Q: The target is a DUF6415 family natural product biosynthesis protein from Streptomyces luteireticuli.

Target sequence: MNRPVAGADGDVPVIAPMLTGDTRPVDLVTIRATADRALQERASVPRRAEVRELTSALHEHLVLLVEAAQHRRDEAKGEARRHWAAVLNRGQMDLARRGNTGQSAVQYLQEIARTCRYLTDLLAR

Starting minibinder sequence: DRYYRLYQRAARRFNRMLASGSSSDATIYRAYQYATGLFRGYDRYYLRRAADDDDDDDADRLRRRRR

This is the structural model for those sequences.
């Protein structure tokens, strides 16, 4: 029913289905692409404005990913529930940190990008 | 699970250090690294076990149990 076919297979973005109580879809494809861009290898340090823009975007993405992880935890049982609880708390640590550390802005960006990538991969399963 | 409990305790301690504002940035970062190290160990073990259960029931490693 929600399978848009626009003449080219396989390139249509897939919006992950929303769990109960949430009105916003989580676009795992876009979030993963943003995280990959933040982690790409570069010949030089990225510009300050790019670091700020990517960090802001991934921080907002991480909020959505943590909310999605919370819903998965609420639906899970047994060991899977404990794992989702740990995953949820791991994402919350990065949200709480907000660059309040002794590391550089690029290092912080890379940390939240890795967390976002991890969460998107886990949620896609 | 012991790793689960250790990680949860470390994560709560980290969050309290942030909220209090009484610890240096270096101390907070060490607490972050400690907690995320525990998480990584627990997560790797959990995910490896889940993958093994899914993909190789008795295909490869368990065939030798029967001769």
């Amino acid at each position: 029913m929600n399978r848009p076919v626009a003449g080219a297979d396989g390139d249509v973005p897939v919006i992950a289905p929303m769990l109960t109580g949430d009105t916003r879809p989580v676009d795992l494809v876009t979030i993963r692409a943003t995280a990959d861009r933040a982690l790409q290898e570069r010949a030089s340090v990225p510009r300050r404005a790019e670091v700020r823009e990517l960090t802001s975007a991934l921080h907002e993405h991480l909020v959505l990913l943590v909310e999605a992880a919370q819903h998965r935890r609420d639906e899970a049982k047994g060991e899977a529930r404990r794992h989702w609880a740990a995953v949820l708390n791991r994402g919350q640590m990065d949200l709480a940190r907000r660059g309040n550390t002794g590391q550089s802005a690029v290092q912080y960006l890379q940390e939240i990008a890795r967390t976002c990538r991890y969460l998107t991969d886990l949620l896609a399963r | 699970d012991r790793y689960y409990r250790l990680y949860q305790r470390a994560a709560r301690r980290f969050n309290r250090m942030l909220a209090s504002g009484s610890s240096s940035d270096a101390t907070i970062y060490r607490a972050y690294q400690y907690a995320t190290g525990l998480f990584r160990g627990y997560d790797r073990y959990y995910l490896r076990r889940a993958a093994d259960d899914d993909d190789d029931d008795d295909a490869d490693r368990l065939r030798r149990r029967r001769r």

A: Every structure and outcome here is a computed prediction, and none is measured.

Q: The first design is Asp25Asn + Tyr32Phe + Ala35Leu, all in the binder's second helix. Asp25 rests against target Thr101 and Gly102, and Ala35 against target Met93. Tyr32 hydrogen-bonds to target Arg90, Asp94 and Glu111 and contacts Met93 and Arg97. Does this variant show enhanced predicted affinity over the start?

A: No, greatly diminished. No reliable binding arrangement emerges. Losing the tyrosine hydroxyl, which bonds to charged target groups, is a plausible cause, though the other mutations may contribute.

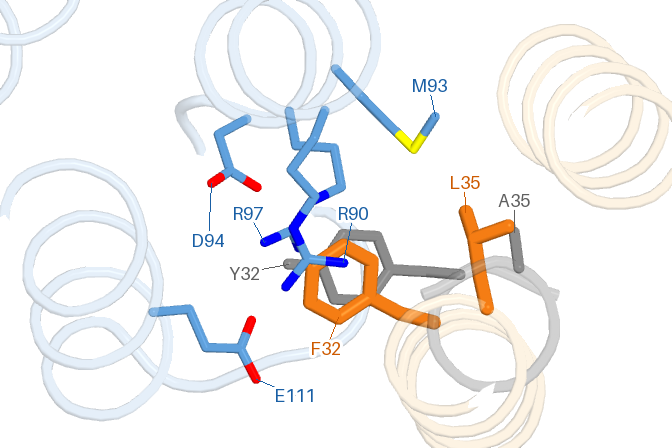
Tyr32Phe and Ala35Leu near target Arg90, Met93 and Asp94, with old side chains gray, new ones orange and target residues blue. Dashes in these pictures mark polar contacts in a single prediction; the discussion ignores those that don't recur across predictions.

Q: Binder Tyr4 and Phe14 sit in the first helix, Tyr4 against target Arg82, Ala85 and Ala86, Phe14 against Met93 and Arg97. Is Tyr4Met + Phe14Tyr + Tyr32Ala predicted to impair binding?

A: Yes, severely, so the start remains the parent. The binder cannot be placed with confidence. Alanine at 32 removes both ring and hydroxyl, probably sacrificing packing along with hydrogen bonds.

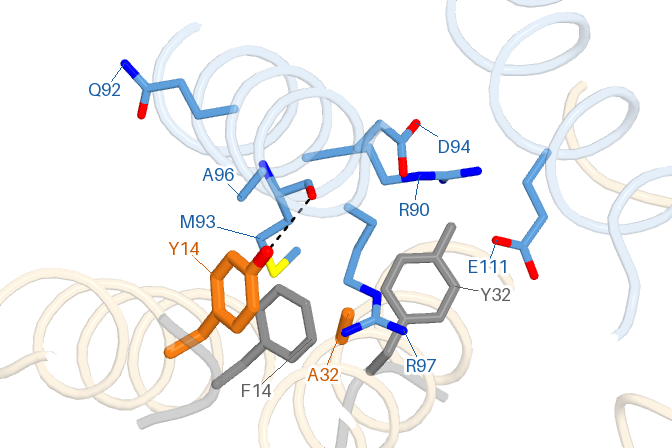
Tyr32Ala and Phe14Tyr beside target Arg90, Met93, Asp94 and Arg97.

Q: Binder Tyr7, in the first helix, lies against target Ala86, Asn89, Arg90 and Met93 and hydrogen-bonds to the Arg90 backbone. Binder Asp52, in a loop, has no lasting contact. Up, down or flat: how does Tyr7Phe + Asp52Gly affect modelled binding?

A: Up, and this becomes the parent. Phe7 keeps the same neighbours without the hydrogen bond, while Gly52 stays uninvolved. A plain hydrophobic ring may suit this patch better, but the flexible glycine could also be responsible.

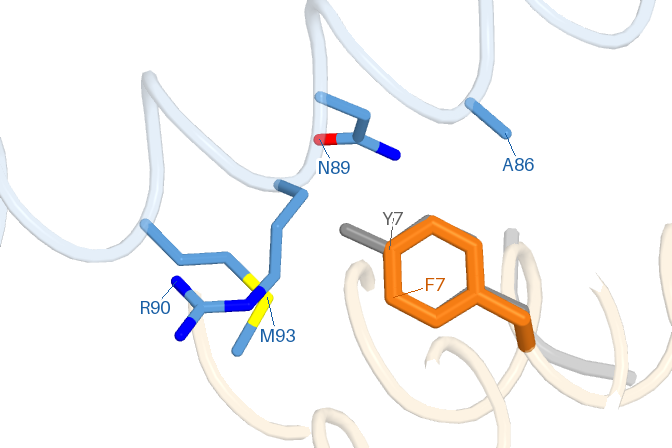
Tyr7Phe among target Ala86, Asn89, Arg90 and Met93.

Q: Now take Phe14Glu + Asp25Gln + Asp43Trp. Phe14 meets target Met93 and Arg97, and Asp25 meets Thr101. Asp43, in the binder's second helix, hydrogen-bonds to target His83 and Tyr118. Which way is affinity predicted to shift?

A: Sharply downward. Glu14 loses Arg97, Gln25 keeps Thr101, and Trp43 trades the hydrogen bonds for packing with target Val87, Tyr118, Asp121 and Leu122. The binder moves, and its Tyr29 and Tyr32 lose bonds to target Gln103 and Arg90, respectively. The bulky tryptophan may push it out of register.

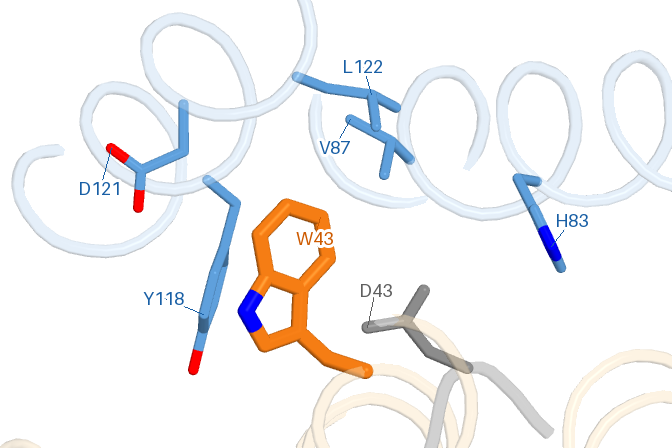
Asp43Trp with target His83, Val87, Tyr118, Asp121 and Leu122.

Q: Binder Asp1, at the chain's tip, grazes target Arg82, and Ala11 in the first helix touches target Met93. Phe39 in the second nestles among target Ala86, Val87, Arg90 and Tyr118. Does Asp1Phe + Ala11Ile + Phe39Met give better predicted affinity than the parent has?

A: No, far poorer, with no dependable model of the complex. Flexible methionine may fill the ring's space badly, or isoleucine may crowd Met93.

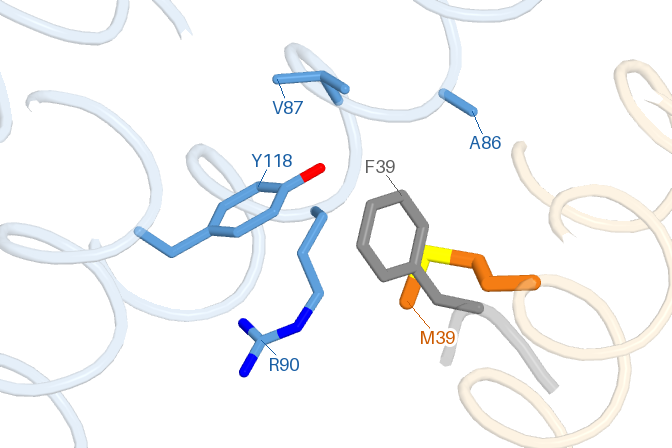
Phe39Met, overlaid on the parent's pose, with target Ala86, Val87, Arg90 and Tyr118.

Q: Ala11Leu + Tyr32Phe + Asp43Glu changes the alanine beside target Met93, the tyrosine bonded to target Arg90 and Asp94, and the aspartate bonded to target His83 and Tyr118. Is it expected to bind better or worse than the parent?

A: Much worse. Its position on the target is uncertain. The missing hydroxyl is again a suspect, as is extra bulk at binder position 11.

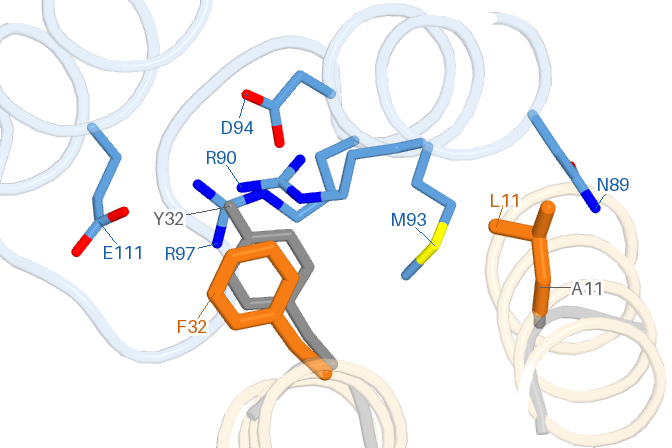
Tyr32Phe and Ala11Leu, superimposed on the parent's pose, near target Arg90, Met93 and Asp94.

Q: Binder Asp25 touches the target's loop at Thr101, while its helix neighbour Ile28 has no regular partner. Does Asp25Val + Ile28Phe show enhanced predicted affinity?

A: No, strongly diminished. Val25 still meets Thr101 and Phe28 just brushes it, so the contacts do not explain the drop. Losing an acid near the start of a helix, where negative charge is generally stabilizing, might matter.

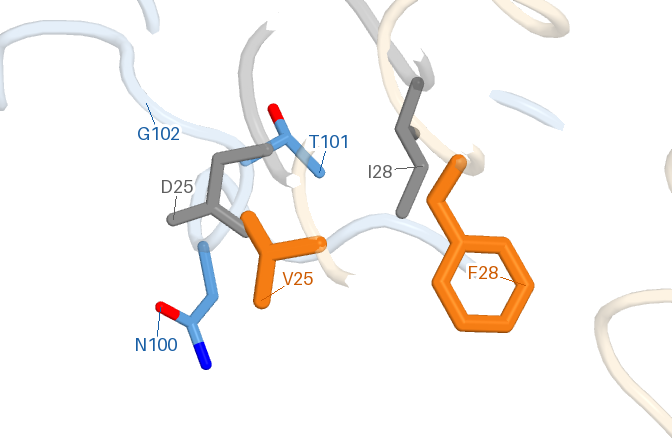
Asp25Val and Ile28Phe beside target Asn100, Thr101 and Gly102.

Q: In the binder's first helix, Gln8 hydrogen-bonds to target Asn89. In its second, Asp25 contacts target Thr101 and Leu47 skims target Arg125. Does Gln8Met + Asp25Glu + Leu47Asn impair modelled binding?

A: No, it improves it, and all three mutations pass into the new parent. Met8 lies against Asn89, Glu25 keeps Thr101, and Asn47 remains marginal at Arg125. Methionine packing may be worth more than an exposed hydrogen bond, and glutamate preserves the charge at 25, but no mutation can be credited alone.

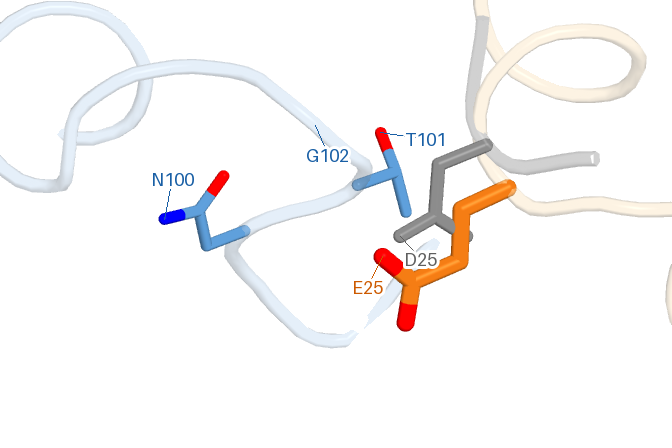
Asp25Glu next to target Asn100, Thr101 and Gly102.

Q: Next is Met8Val + Leu18Arg + Arg49Asn. Met8 and Leu18, in the first helix, touch target Asn89 and Ala96 respectively, and Arg49, late in the second, forms a salt bridge with target Glu79. Is predicted binding up, down or flat?

A: Down. Val8 hardly reaches Asn89, and Asn49 gives up the salt bridge. Arg18 keeps Ala96 and adds a hydrogen bond to its backbone, apparently too little to offset those losses.

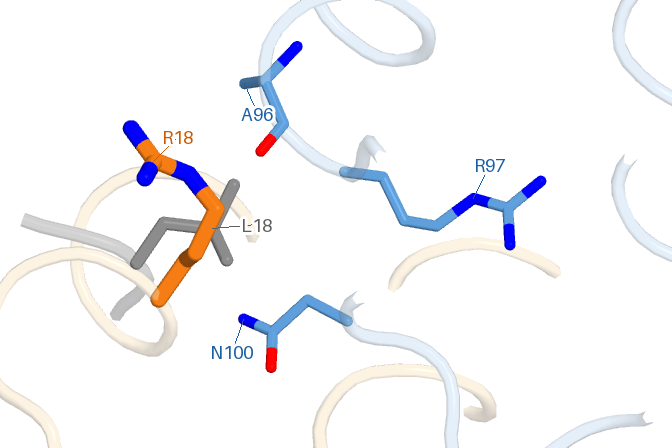
Leu18Arg near target Ala96, Arg97 and Asn100.

Q: In the binder's second helix, Thr36 leans on target Arg90, while Tyr42 contacts target His83 and Ala86 and bonds to the His83 backbone. Predict the direction in which Thr36Asp + Tyr42Thr shifts affinity.

A: Neither direction; predicted affinity is about unchanged, and the parent stays. Asp36 forms a salt bridge with Arg90, whereas Thr42 scarcely reaches His83. The new charge pair and some added packing elsewhere may compensate for the lost ring.

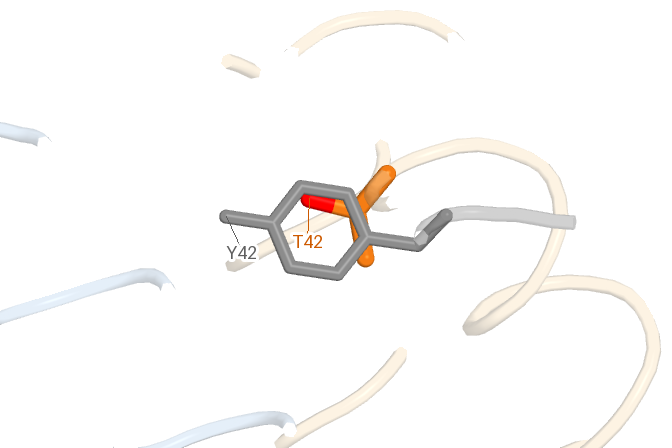
Tyr42Thr, with the parent laid onto the new pose and no target residue near enough to draw.

Q: Glu25Arg + Tyr32Trp + Asp43Asn alters the binder's contact with target Thr101 and its hydrogen bonds to target Arg90, Asp94, His83 and Tyr118. Does it give better computed affinity?

A: No, much poorer. The prediction settles on no trustworthy placement. Tryptophan probably cannot reproduce the tyrosine's bonding geometry, though reversing the charge at 25 or removing it at 43 could also hurt.

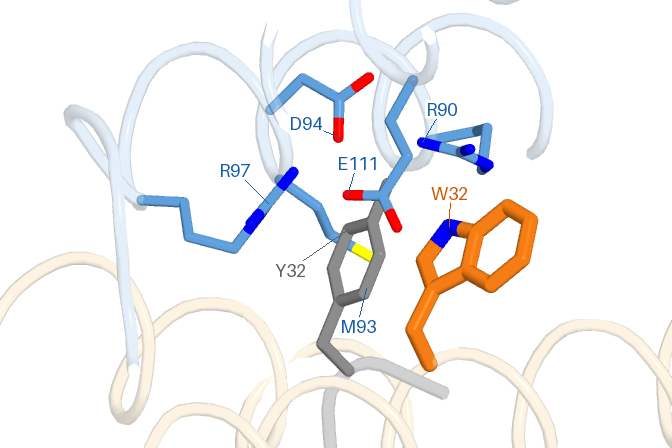
Tyr32Trp, overlaid on the parent's pose, among target Arg90, Met93, Asp94 and Arg97.

Q: Binder Asp43 bonds to target His83 and Tyr118, binder Asn47 grazes target Arg125, and Arg66 in the binder's tail has no stable contact. Would Asp43Thr + Asn47Leu + Arg66Val be expected to bind better or worse?

A: Worse than the parent. Thr43 touches Tyr118 without the hydrogen bonds, Leu47 only brushes Tyr118 and Arg125, and Val66 stays free. Other contacts reshuffle, with binder Thr36 gaining a bond to target Arg90 and binder Tyr29 losing one to target Glu111. The missing carboxylate at 43 seems the likeliest cost.

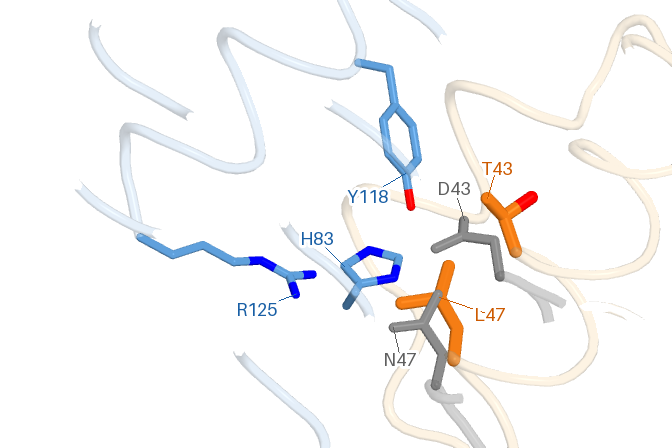
Asp43Thr and Asn47Leu with target His83, Tyr118 and Arg125.

Q: Consider Tyr4Asp + Glu25Thr + Phe39Ile. Tyr4 covers target Arg82 and Ala86, Glu25 meets target Thr101, and Phe39 sits among target Ala86, Val87, Arg90 and Tyr118. Is predicted affinity enhanced?

A: No, heavily diminished, and no convincing complex forms in the model. Two rings that share Ala86 disappear together, and a small acid and a branched isoleucine probably cannot replace their broad surfaces.

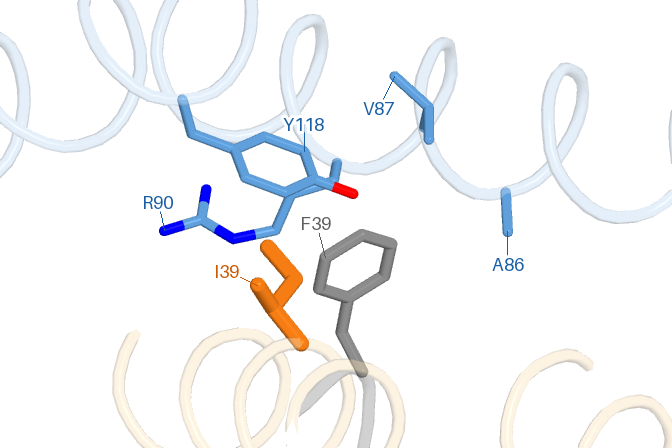
Phe39Ile, set onto the parent's pose, with target Ala86, Val87, Arg90 and Tyr118.

Q: Binder Asn15, in the first helix, lightly touches target Ala96. Binder Tyr46 lies across target Glu79, Ala80 and His83, a turn beyond Asp43 and its bonds to target His83 and Tyr118. Is Asn15Asp + Asp43Ala + Tyr46Glu predicted to impair binding?

A: Yes, badly, leaving the binding mode unresolved. Alanine cannot make the aspartate's hydrogen bonds, and glutamate at 46 may be repelled by Glu79.

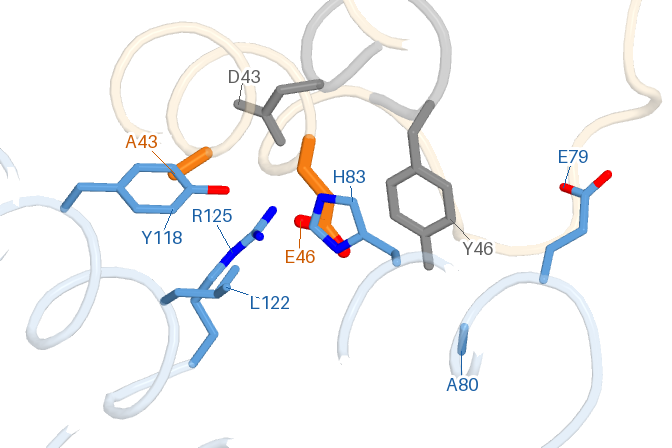
Tyr46Glu and Asp43Ala, overlaid on the parent's pose, near target Glu79, Ala80, His83 and Tyr118.

Q: Binder Tyr29, in the second helix, rests on target Gln103 and hydrogen-bonds to Gln107 and Glu111. Tyr4Lys + Glu25Leu + Tyr29Phe changes it along with the partners of target Arg82, Ala86 and Thr101. Is modelled binding up, down or flat?

A: Far down, with no credible docking. Phenylalanine lacks the hydroxyl for those bonds, lysine may repel Arg82, and the acid at 25 is gone. Any of these could contribute.

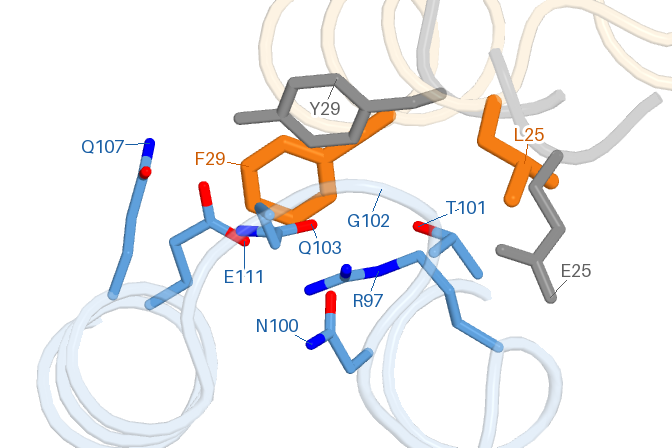
Tyr29Phe and Glu25Leu, superimposed on the parent's pose, near target Thr101, Gln103, Gln107 and Glu111.

Q: Asn15Gln + Phe39Tyr + Asp43Glu slightly enlarges the residue skimming target Ala96, the ring against target Val87 and Tyr118, and the acid bonded to target His83 and Tyr118. Which way is affinity predicted to move?

A: Downward. Gln15 grazes target Gln92 and Met93. Tyr39 keeps target Ala86 and Arg90 but loses Val87 and Tyr118, and Glu43 loses the hydrogen bonds. Binder Arg40 pairs with target Glu111 but nears the like-charged Arg90. The fit at 39 and 43 seems to depend on exact size as well as chemistry.

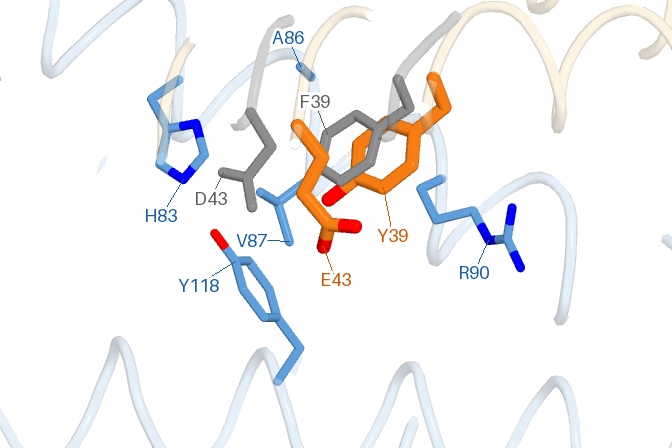
Phe39Tyr and Asp43Glu with target His83, Ala86, Val87, Arg90 and Tyr118.

Q: Binder Phe7 contacts target Ala86, Asn89, Arg90 and Met93, while binder Tyr32 and Asp43 hold their hydrogen bonds around target Asp94 and His83. Does Phe7Gln + Tyr32Phe + Asp43Glu give better predicted affinity?

A: No, far poorer, and the binder finds no well-defined seat. Every design replacing Tyr32 shares this outcome, which suggests it matters, although it never changes alone. Polar glutamine at 7 probably weakens packing too.

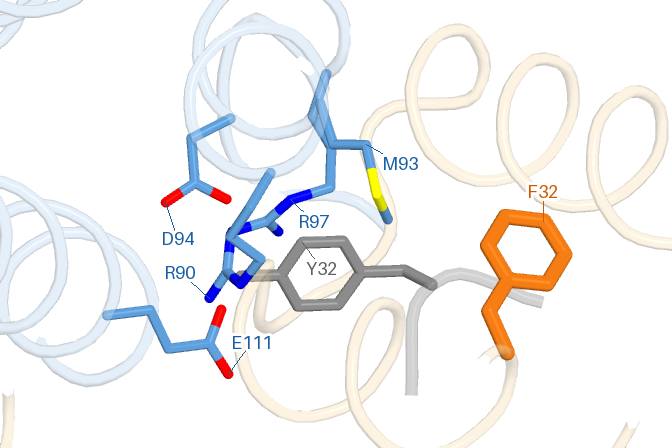
Tyr32Phe, laid onto the parent's pose, among target Arg90, Met93, Asp94 and Arg97.

Q: Phe7Ile + Phe39Leu + Tyr46Gln removes the two rings around target Ala86 and Arg90 and the one over target Glu79, Ala80 and His83. Is it expected to bind better or worse?

A: Much worse. Ile7 retains only Ala86. Leu39 keeps the old ring's neighbours, and Gln46 bonds to Glu79 and touches His83. Binder Tyr32 and Tyr42 lose their bonds to Arg90 and the His83 backbone. The rings may help seat the whole interface, with the clearest loss of packing at 7.

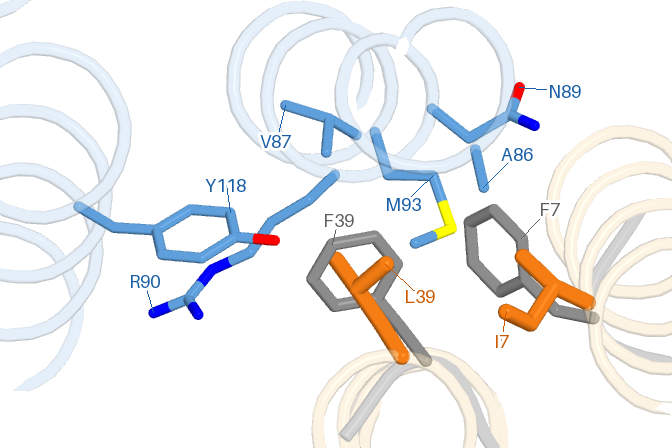
Phe39Leu and Phe7Ile with target Ala86, Val87, Asn89, Arg90, Met93 and Tyr118.

Q: Which design is best overall?

A: The one carrying Tyr7Phe + Gln8Met + Asp25Glu + Leu47Asn + Asp52Gly. It is predicted to bind far better than the start, with a confidently modelled interface.

Final sequence: DRYYRLFMRAARRFNRMLASGSSSEATIYRAYQYATGLFRGYDRYYNRRAAGDDDDDDADRLRRRRR

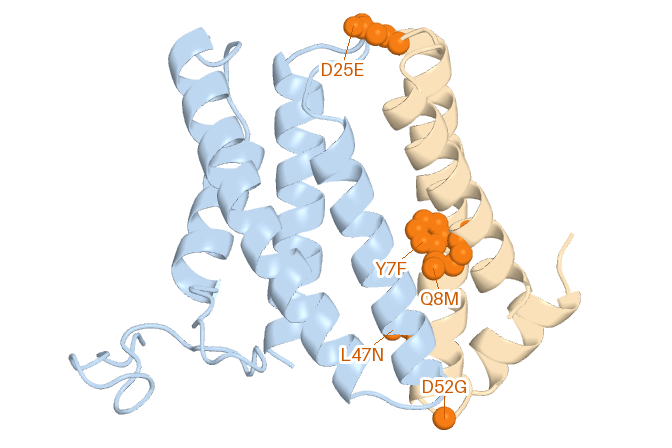
The final complex, with the target pale blue, the binder pale orange and side chains that differ from the start as orange spheres.

Q: What does this target want from a binder?

A: The predictions favor two helices laying aromatic and other nonpolar side chains along the target helix from Glu79 to Arg97. Binder Phe7 and Phe39 flank target Ala86 and Arg90, while binder Phe14 and the small Ala11 and Ala35 surround target Met93. The binder's Tyr4, Met8, Leu18 and Tyr46 extend that surface.

They also favor well-placed polar groups on the binder: Tyr32 for target Arg90 and Asp94, Tyr29 for target Gln107 and Glu111, the short acid Asp43 for target His83 and Tyr118, Arg49 for target Glu79, and an acid at 25 beside target Thr101. Binder Tyr42 appears replaceable, at least alongside Thr36Asp.

Because the mutations come in groups, each preference is an inference. With that caution, the predictions argue against replacing Tyr32 or Asp43, stripping the hydroxyl at 29, enlarging Ala11, dropping the acid at 25, or giving up the rings at 4, 7, 39 and 46.